Substitutions in a minibinder against a DUF3368 domain-containing protein

Target, a DUF3368 domain-containing protein: MYVFDATPLIYLATVDRLGMLTEFEDDRLVPERVYDEVVTVGLDAGHADARRVERAVEDDVLTVATVERTASFERLAANDSLSEADAAVLALAAARDGTGVMDEQYGRDVAAAEGIETRGTAYLVLRSLKRDAITAEEARETIDAMVDAGWYCAPDLYAKLLRRIEDLA

Starting binder: QRKPSAYEIQRAAFAYFKELLDRYPELRGPEGKEEVRRRLDAFYEEKFGDARKSAVARAKHNIEFHVEREYSQ

Folding the sequences together gives this model.
């Protein structure tokens, strides 16, 4: 089970690669707060990625999930260094024994301290390649297109990603 | 009043950065890096002066990655 933060959805949608997620058997959840940030706000701003995320939910590629207001959620939401969306991702992942998909290092560090597994967007691209859902060329194109659209990818991670893509080709 | 997220600020700043380089090709030269930084700083203040400081700081950090990438050869 995967629980998505806004960044993976925005950039996979921007480069029109949300479809690769259908090759995973795992449930793919989006907290309501993340959906509101990406789709509701993004449609008002005229972002094409917002339309694509909306369509992915309509097509059951993604499922919007309610986050219960547990003591665990309230503790995470009280953390000044987490956005409300990050807190929702972590709380839902903990409640469902799932994996949070997020790129922000601080949020992933908090997750590790709470015993919550996380993966970044790059992991999903590499997993798709490893499962032959996309080619090595498509994996490289996806990474480069996301960076060109504004996705943050630390330089050492980028080099490792390109080497890993070559190894898996 | 809903304030913009770090993602909204970053998206706007990235679009502005690309527009600067397209409209003013002379900024792509080695001396243009500091001028781009100055214009980005002014952009954040003008467009997002009332935004949460943590959100602006995160957006600045992410955009600086793209500035460094552009001027690295």
């Amino acid at each position: 089970m995967y629980v998505f933060d806004a960044t993976p959805l925005i950039y996979l949608a921007t480069v029109d690669r949300l479809g690769m997620l259908t090759e995973f058997e795992d449930d793919r959840l989006v907290p309501e707060r993340v959906y509101d940030e990406v789709v509701t706000v993004g449609l008002d701003a005229g972002h094409a990625d917002a339309r694509r995320v909306e369509r992915a939910v309509e097509d059951d590629v993604l499922t919007v999930a309610t986050v219960e207001r547990t003591a665990s959620f309230e503790r995470l939401a009280a953390n000044d260094s987490l956005s409300e969306a990050d807190a929702a991702v972590l709380a839902l992942a903990a409640a469902r024994d799932g994996t949070g998909v997020m790129d922000e290092q601080y949020g992933r560090d908090v997750a590790a301290a709470e015993g919550i597994e996380t993966r970044g967007t790059a992991y999903l691209v590499l997993r798709s390649l490893k499962r032959d859902a996309i080619t090595a060329e498509e994996a490289r194109e996806t990474i480069d297109a996301m960076v060109d659209a504004g996705w943050y990818c630390a330089p050492d991670l980028y080099a490792k990603l390109l080497r890993r893509i070559e190894d898996l080709a | 009043q809903r304030k913009p997220s770090a993602y909204e600020i970053q998206r706007a700043a990235f679009a502005y950065f690309k527009e600067l380089l397209d409209r003013y090709p002379e900024l792509r030269g080695p001396e243009g890096k500091e001028e781009v930084r100055r214009r980005l700083d002014a952009f954040y203040e003008e467009k997002f002066g009332d935004a949460r400081k943590s959100a602006v700081a995160r957006a600045k950090h992410n955009i600086e990655f793209h500035v460094e990438r552009e001027y690295s050869q």

All structures and binding effects described here are computed, and however plausible, none has been measured.

The first design is Gln10Phe + Phe14Leu. Binder Gln10 hydrogen-bonds to target Tyr11 and the backbone of target Gly150, while binder Phe14 rests on target Ala149 and Gly150. The pair is predicted to impair binding. The complex cannot be modelled reliably, so the cause is uncertain, although a phenylalanine side chain cannot make glutamine's hydrogen bonds.

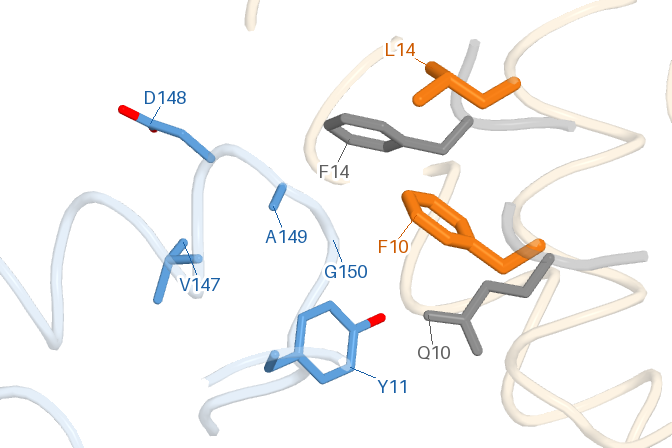
Gln10Phe + Phe14Leu near target Tyr11, Ala149 and Gly150, with old side chains gray, new ones orange and target residues blue. These views use one predicted model apiece and draw its polar contacts as dashes; the text goes by what most predictions agree on, which may be fewer bonds.

Arg11Tyr + Arg58Ser, also made from the starting binder, replaces two arginines. The first lies against target His47 and forms a salt bridge with Asp49; the second leans on target Glu104. This design is a poorer predicted binder. Its placement is unresolved, but removing positive charges beside acidic target residues is a plausible cost.

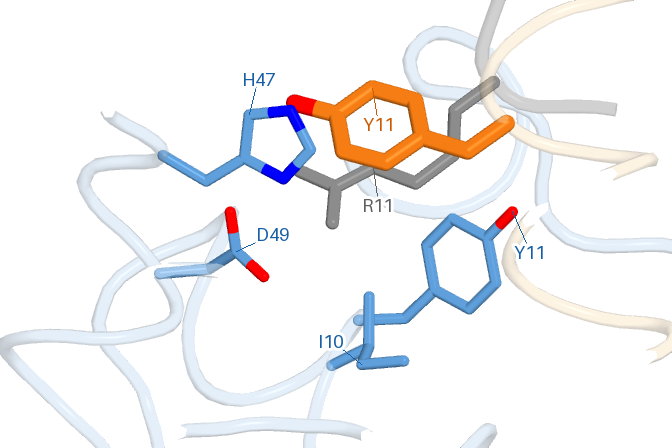
Arg11Tyr beside target Ile10, His47 and Asp49.

Ser5Ile + Phe14Tyr changes a loop serine that hydrogen-bonds to target Glu37 and the helix 1 ring over target Ala149 and Gly150. It is predicted to bind worse. No dependable structure emerges to show whether the serine's lost hydroxyl or the ring's added one matters more.

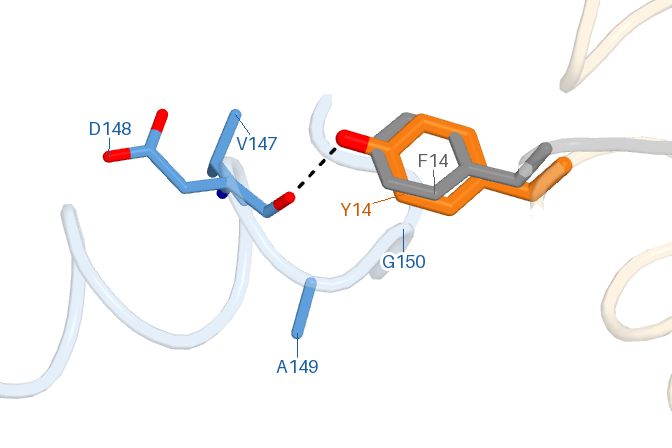
Phe14Tyr with target residues Val147 to Gly150.

Glu8Met + Gln10Val alters two helix 1 residues: a glutamate that only grazes target Val41, and the glutamine bonded to target Tyr11 and Gly150. The design is expected to be a much stronger binder and becomes the parent sequence. Met8 settles against target Glu37, while Val10 makes little contact. Binder Tyr7 gains a hydrogen bond to target Glu37, and binder Arg11 now reaches target Ile10. Removing a negative charge near Glu37 may relieve repulsion, though neither substitution is tested alone.

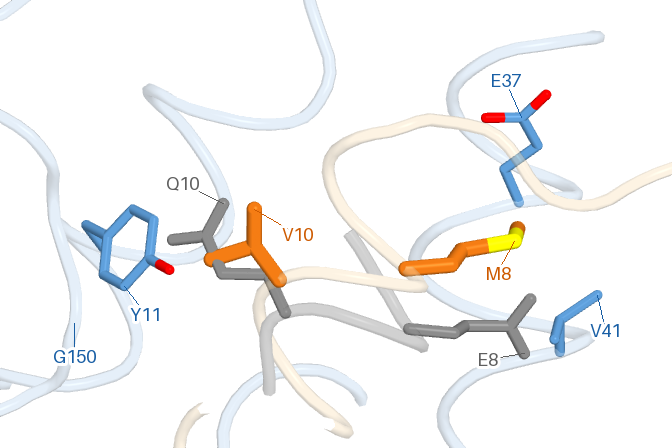
Glu8Met + Gln10Val among target Tyr11, Glu37, Val41 and Gly150.

In the new parent sequence, Phe14 covers target Asp148, Ala149 and Gly150, and Asn62 on helix 3 touches target Tyr152. Phe14Gln + Asn62Ala is expected to reduce affinity sharply. The binding mode is uncertain, but giving up a ring and shortening the asparagine probably thins the packing from both helices.

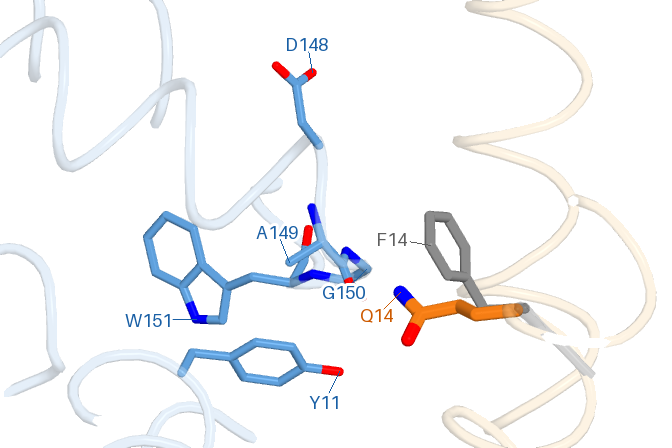
Phe14Gln overlaid on the parent's pose, near target Asp148 to Trp151.

Phe14His + Phe65Val replaces that same ring and another on helix 3, which sits against target Val147, Tyr152 and Pro155. The result is a far poorer predicted binder. His14 still meets target Ala149 and Gly150, but Val65 retains only target Tyr152. Valine seems too short to span this hydrophobic patch, and the more polar histidine may add to the cost.

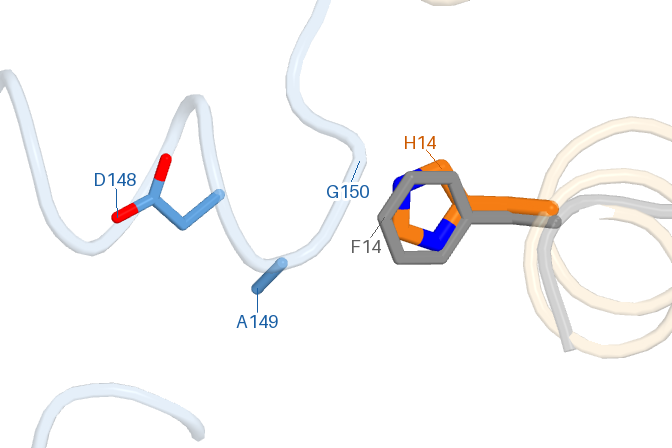
Phe14His against target Asp148, Ala149 and Gly150.

Phe14Trp + Arg52Gln enlarges the ring over target Asp148 to Gly150 and changes a loop arginine that skims target Asp80, Leu82 and Ser83. It is predicted to bind much worse. Trp14 keeps the same partners and Gln52 hydrogen-bonds to the backbone of target Asp80. However, binder Met8 leaves target Glu37, and binder His61 loses its hydrogen bond to target Tyr152. These losses elsewhere suggest a shift in how the binder sits.

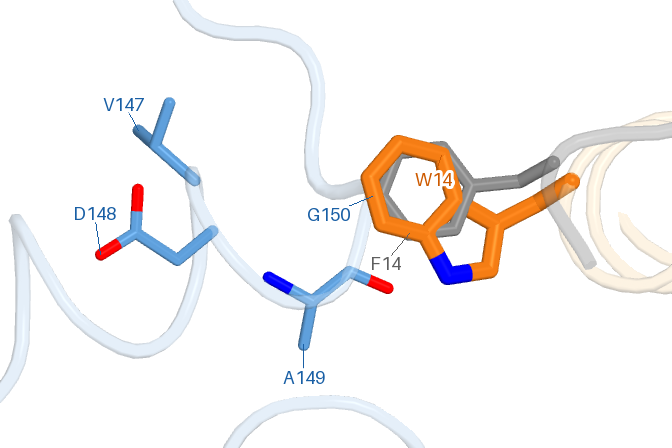
Phe14Trp alongside target Val147 to Gly150.

Next comes Arg11Gln + His66Tyr. Binder Arg11 touches target Ile10, hydrogen-bonds to His47 and pairs with Asp49. Binder His66 lies on target Val147 and Gly150 and hydrogen-bonds to the backbone of Gly150 and Trp151. The design is expected to be a far weaker binder, and it has no trustworthy docked structure. Glutamine lacks the charge for a salt bridge, and tyrosine is unlikely to reproduce histidine's bonding geometry.

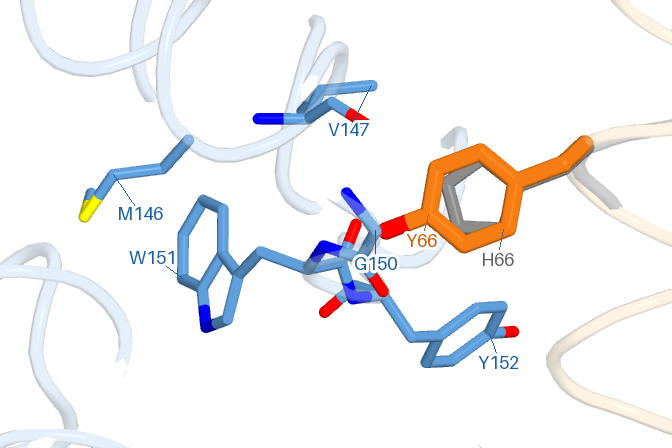
His66Tyr superimposed on the parent's pose, with target Val147, Gly150 and Trp151.

Arg11Tyr + Arg69Lys changes the arginine paired with target Asp49 and a helix 3 arginine that lies along target Val147 and pairs with Asp148. Together they are predicted to impair binding severely. The new contacts cannot be established. Lysine keeps its positive charge, so the charge lost at position 11 is a natural suspect, but lysine's shorter reach could also matter.

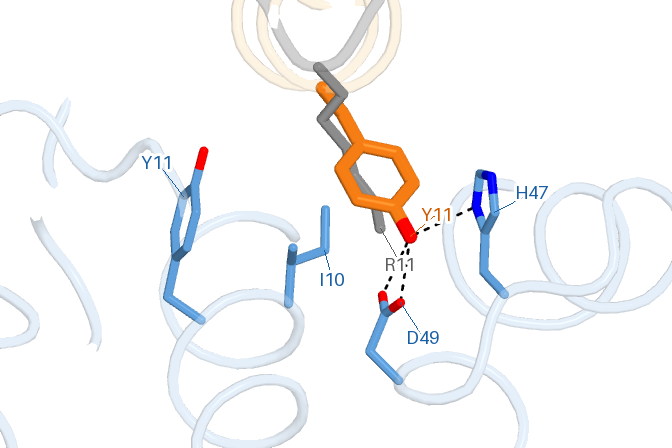
Arg11Tyr with target Ile10, Tyr11, His47 and Asp49.

Phe14Tyr + Arg69Ser involves two residues that together cover target Val147 to Gly150, including the salt bridge to Asp148. This is a much poorer predicted binder. Modelling gives no clear arrangement, though serine cannot keep that bridge and tyrosine's hydroxyl may be hard to accommodate.

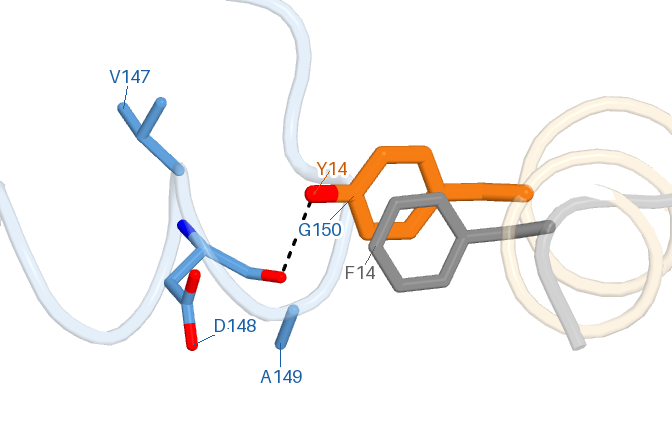
Phe14Tyr next to target Val147, Asp148, Ala149 and Gly150.

In Met8Arg + Arg58Lys, the outgoing methionine contacts target Glu37, and the outgoing arginine pairs with target Glu104 and hydrogen-bonds to the Ser81 backbone. The substitutions are expected to reduce affinity. Lys58 preserves the arginine's interactions, whereas Arg8 lies against target Val41 and forms no salt bridge with Glu37. Losing the methionine's packing may be the cost; a nearby acid does not guarantee a new positive charge a partner.

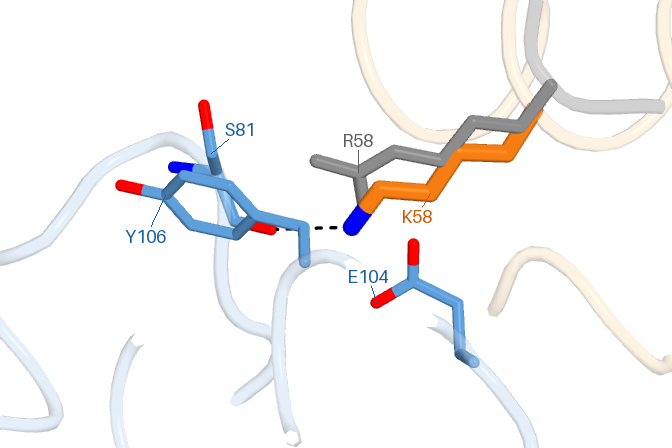
Arg58Lys near target Ser81, Glu104 and Tyr106.

Arg58Trp + His61Leu, both on helix 3, replaces the arginine bonded to target Ser81 and Glu104 and the histidine bonded to target Tyr152. It is predicted to improve binding, and both substitutions are carried forward. Trp58 spreads across target Asp103, Glu104, Gln105 and Tyr152, and Leu61 also meets that tyrosine. Binder Ser5 gains a hydrogen bond to target Ser83 and binder Arg52 settles onto target Leu82 and Ser83, although binder Phe14 loses target Asp148. The broad indole surface may more than repay the lost polar bonds.

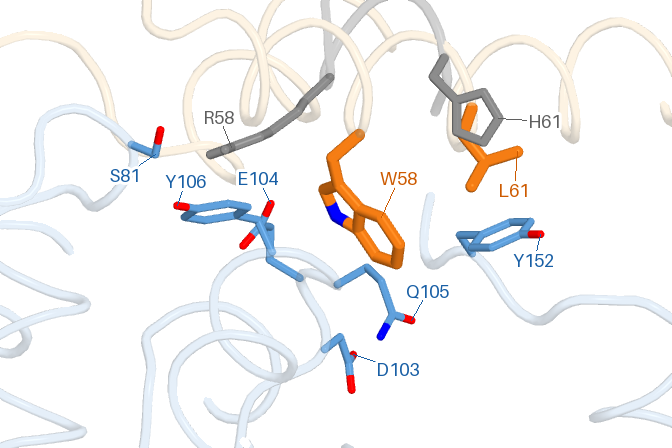
Arg58Trp + His61Leu with target Ser81, Asp103 to Tyr106, and Tyr152.

Tyr7Ile + Leu61His changes a tyrosine that touches target Ala6 and Ile10 and hydrogen-bonds to Glu37, and returns the leucine on target Tyr152 to histidine. The design is a better predicted binder and becomes the parent sequence. Ile7 nestles among target Thr7, Ile10 and Tyr11, while His61 both packs against and hydrogen-bonds to target Tyr152. A branched aliphatic side chain in a largely nonpolar site and the restored bond could each help, even though binder Ser5 lets go of target Ser83.

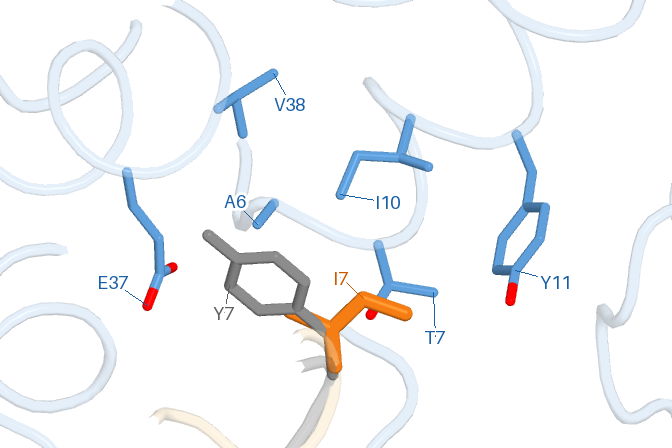
Tyr7Ile among target Ala6, Thr7, Ile10, Tyr11 and Glu37.

Ile7Tyr + Val10His exchanges the isoleucine on target Thr7, Ile10 and Tyr11 and a valine that just brushes target Tyr11 and Gly150. It is predicted to bind far worse. His10 hydrogen-bonds to the backbone of target Gly150, but Tyr7 keeps only target Ile10. Binder Arg52, Ser54 and Trp58 also lose target Ser83, Ser81 and Asp103, respectively. The new bond apparently cannot offset the looser fit.

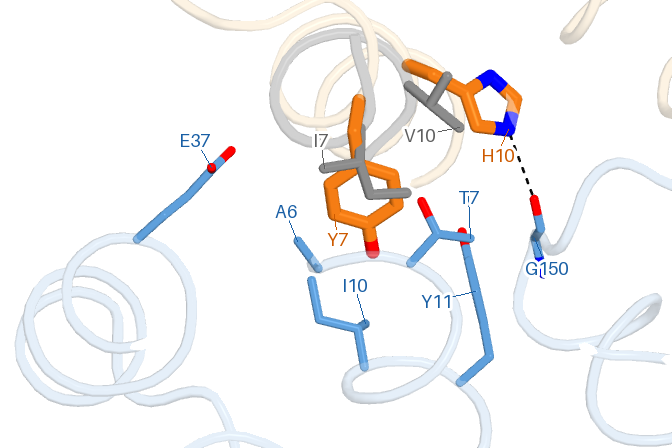
Ile7Tyr + Val10His near target Thr7, Ile10, Tyr11 and Gly150.

Arg11Phe + Phe14Asp replaces the arginine engaging target Ile10, His47 and Asp49 and the ring on target Ala149 and Gly150. A much weaker binder is expected. Its position on the target is undetermined, but phenylalanine cannot form the salt bridge, and the new aspartate might be repelled by target Asp148.

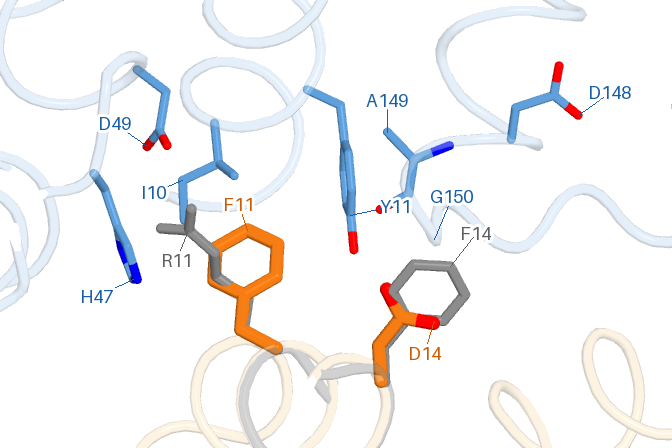
Arg11Phe + Phe14Asp placed on the parent's pose, with target His47, Asp49 and Asp148 to Gly150.

Ala6Lys + Arg69Tyr changes an alanine at the fringe of target Glu104 and the arginine on target Val147 and Asp148. The pair is expected to reduce affinity greatly. Lys6 forms salt bridges with target Asp86 and Glu104, but Tyr69 finds no lasting partner. Binder Met8 moves from target Glu37 to Val41, binder Phe14 regains target Asp148, and binder Ser54 and Trp58 lose target Ser81 and Asp103. The new bridges seem not to replace what Arg69 supplies, or may themselves shift the binder.

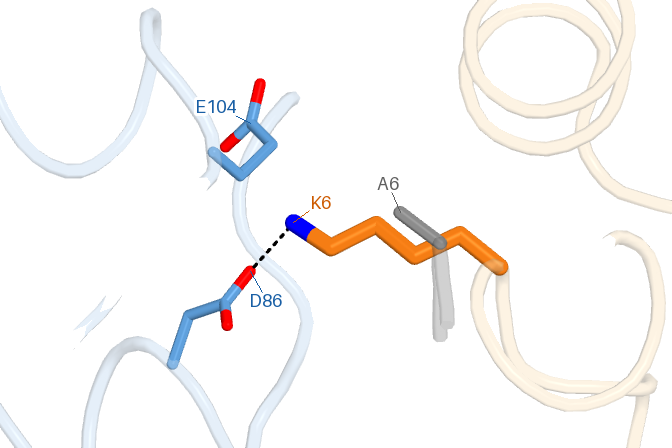
Ala6Lys with target Asp86 and Glu104.

Val10Ile + Phe65His lengthens the valine lightly touching target Tyr11 and Gly150 and swaps the ring on target Val147, Tyr152 and Pro155. This design is a far poorer predicted binder. Ile10 remains marginal, and His65 no longer reaches target Val147. Binder Ile7, Ser54 and Trp58 lose target Thr7, Ser81 and Asp103, respectively. A smaller, polar ring probably suits the hydrophobic patch less well, though the added bulk at position 10 may contribute.

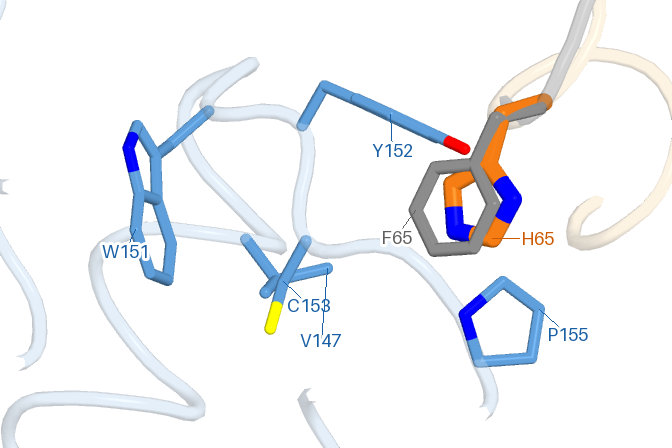
Phe65His beside target Val147, Tyr152 and Pro155.

Ala6Ile + Met8Leu replaces the alanine near target Glu104 and the methionine on target Glu37. It is predicted to bind worse. Ile6 and Leu8 pack against those respective glutamates, and binder Lys3 gains hydrogen bonds to the target backbone at Ala77, Asn79 and Leu82. Meanwhile, binder Arg52, Ser54 and Trp58 lose target Ser83, Ser81 and Asp103, suggesting that gains near the binder's N-terminus come at the expense of helix 3 and its preceding loop.

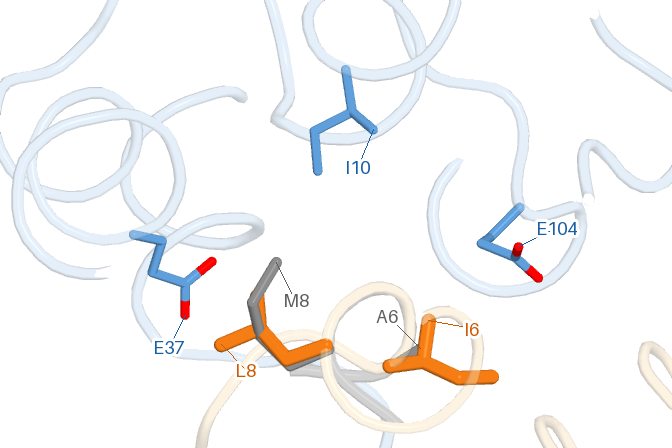
Ala6Ile + Met8Leu with target Ile10, Glu37 and Glu104.

The best design overall is Tyr7Ile + Glu8Met + Gln10Val + Arg58Trp, which is expected to be a far stronger binder than the start and has a confidently modelled interface. Its sequence is: QRKPSAIMIVRAAFAYFKELLDRYPELRGPEGKEEVRRRLDAFYEEKFGDARKSAVAWAKHNIEFHVEREYSQ

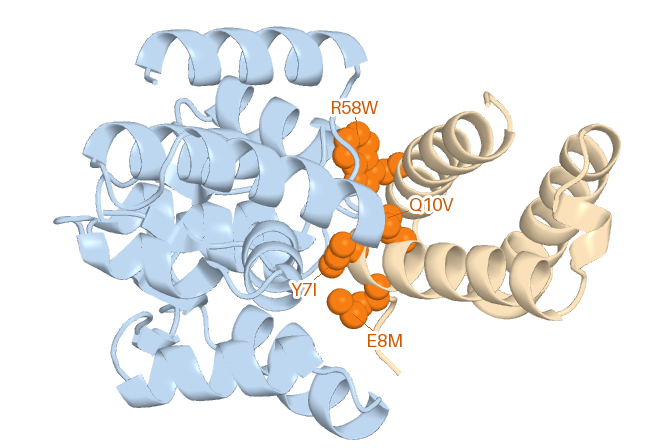
The whole final complex, with the target pale blue, the binder pale orange and side chains that differ from the start as orange spheres.

The predictions favor an interface carried by binder helices 1 and 3, although paired substitutions leave each position's share an inference. On helix 1, they favor a branched aliphatic residue at 7 against target Thr7, Ile10 and Tyr11, neutral methionine at 8 beside target Glu37, and small valine at 10. Position 11 calls for arginine to engage target His47 and Asp49, and position 14 for phenylalanine over target Ala149 and Gly150. On helix 3, they favor a broad aromatic ring at 58, with His61, Asn62 and hydrophobic Phe65 gathered around target Tyr152. Binder His66 supplies hydrogen bonds to the target backbone, and binder Arg69 pairs with target Asp148.

The predictions disfavor charged side chains at binder position 8, replacing Phe14, Arg11 or Arg69, and smaller or more polar residues at 65. They also disfavor extra bulk at 6 or 10, which, wherever the complex could be modelled, comes with lost contacts around binder Ser54 and Trp58.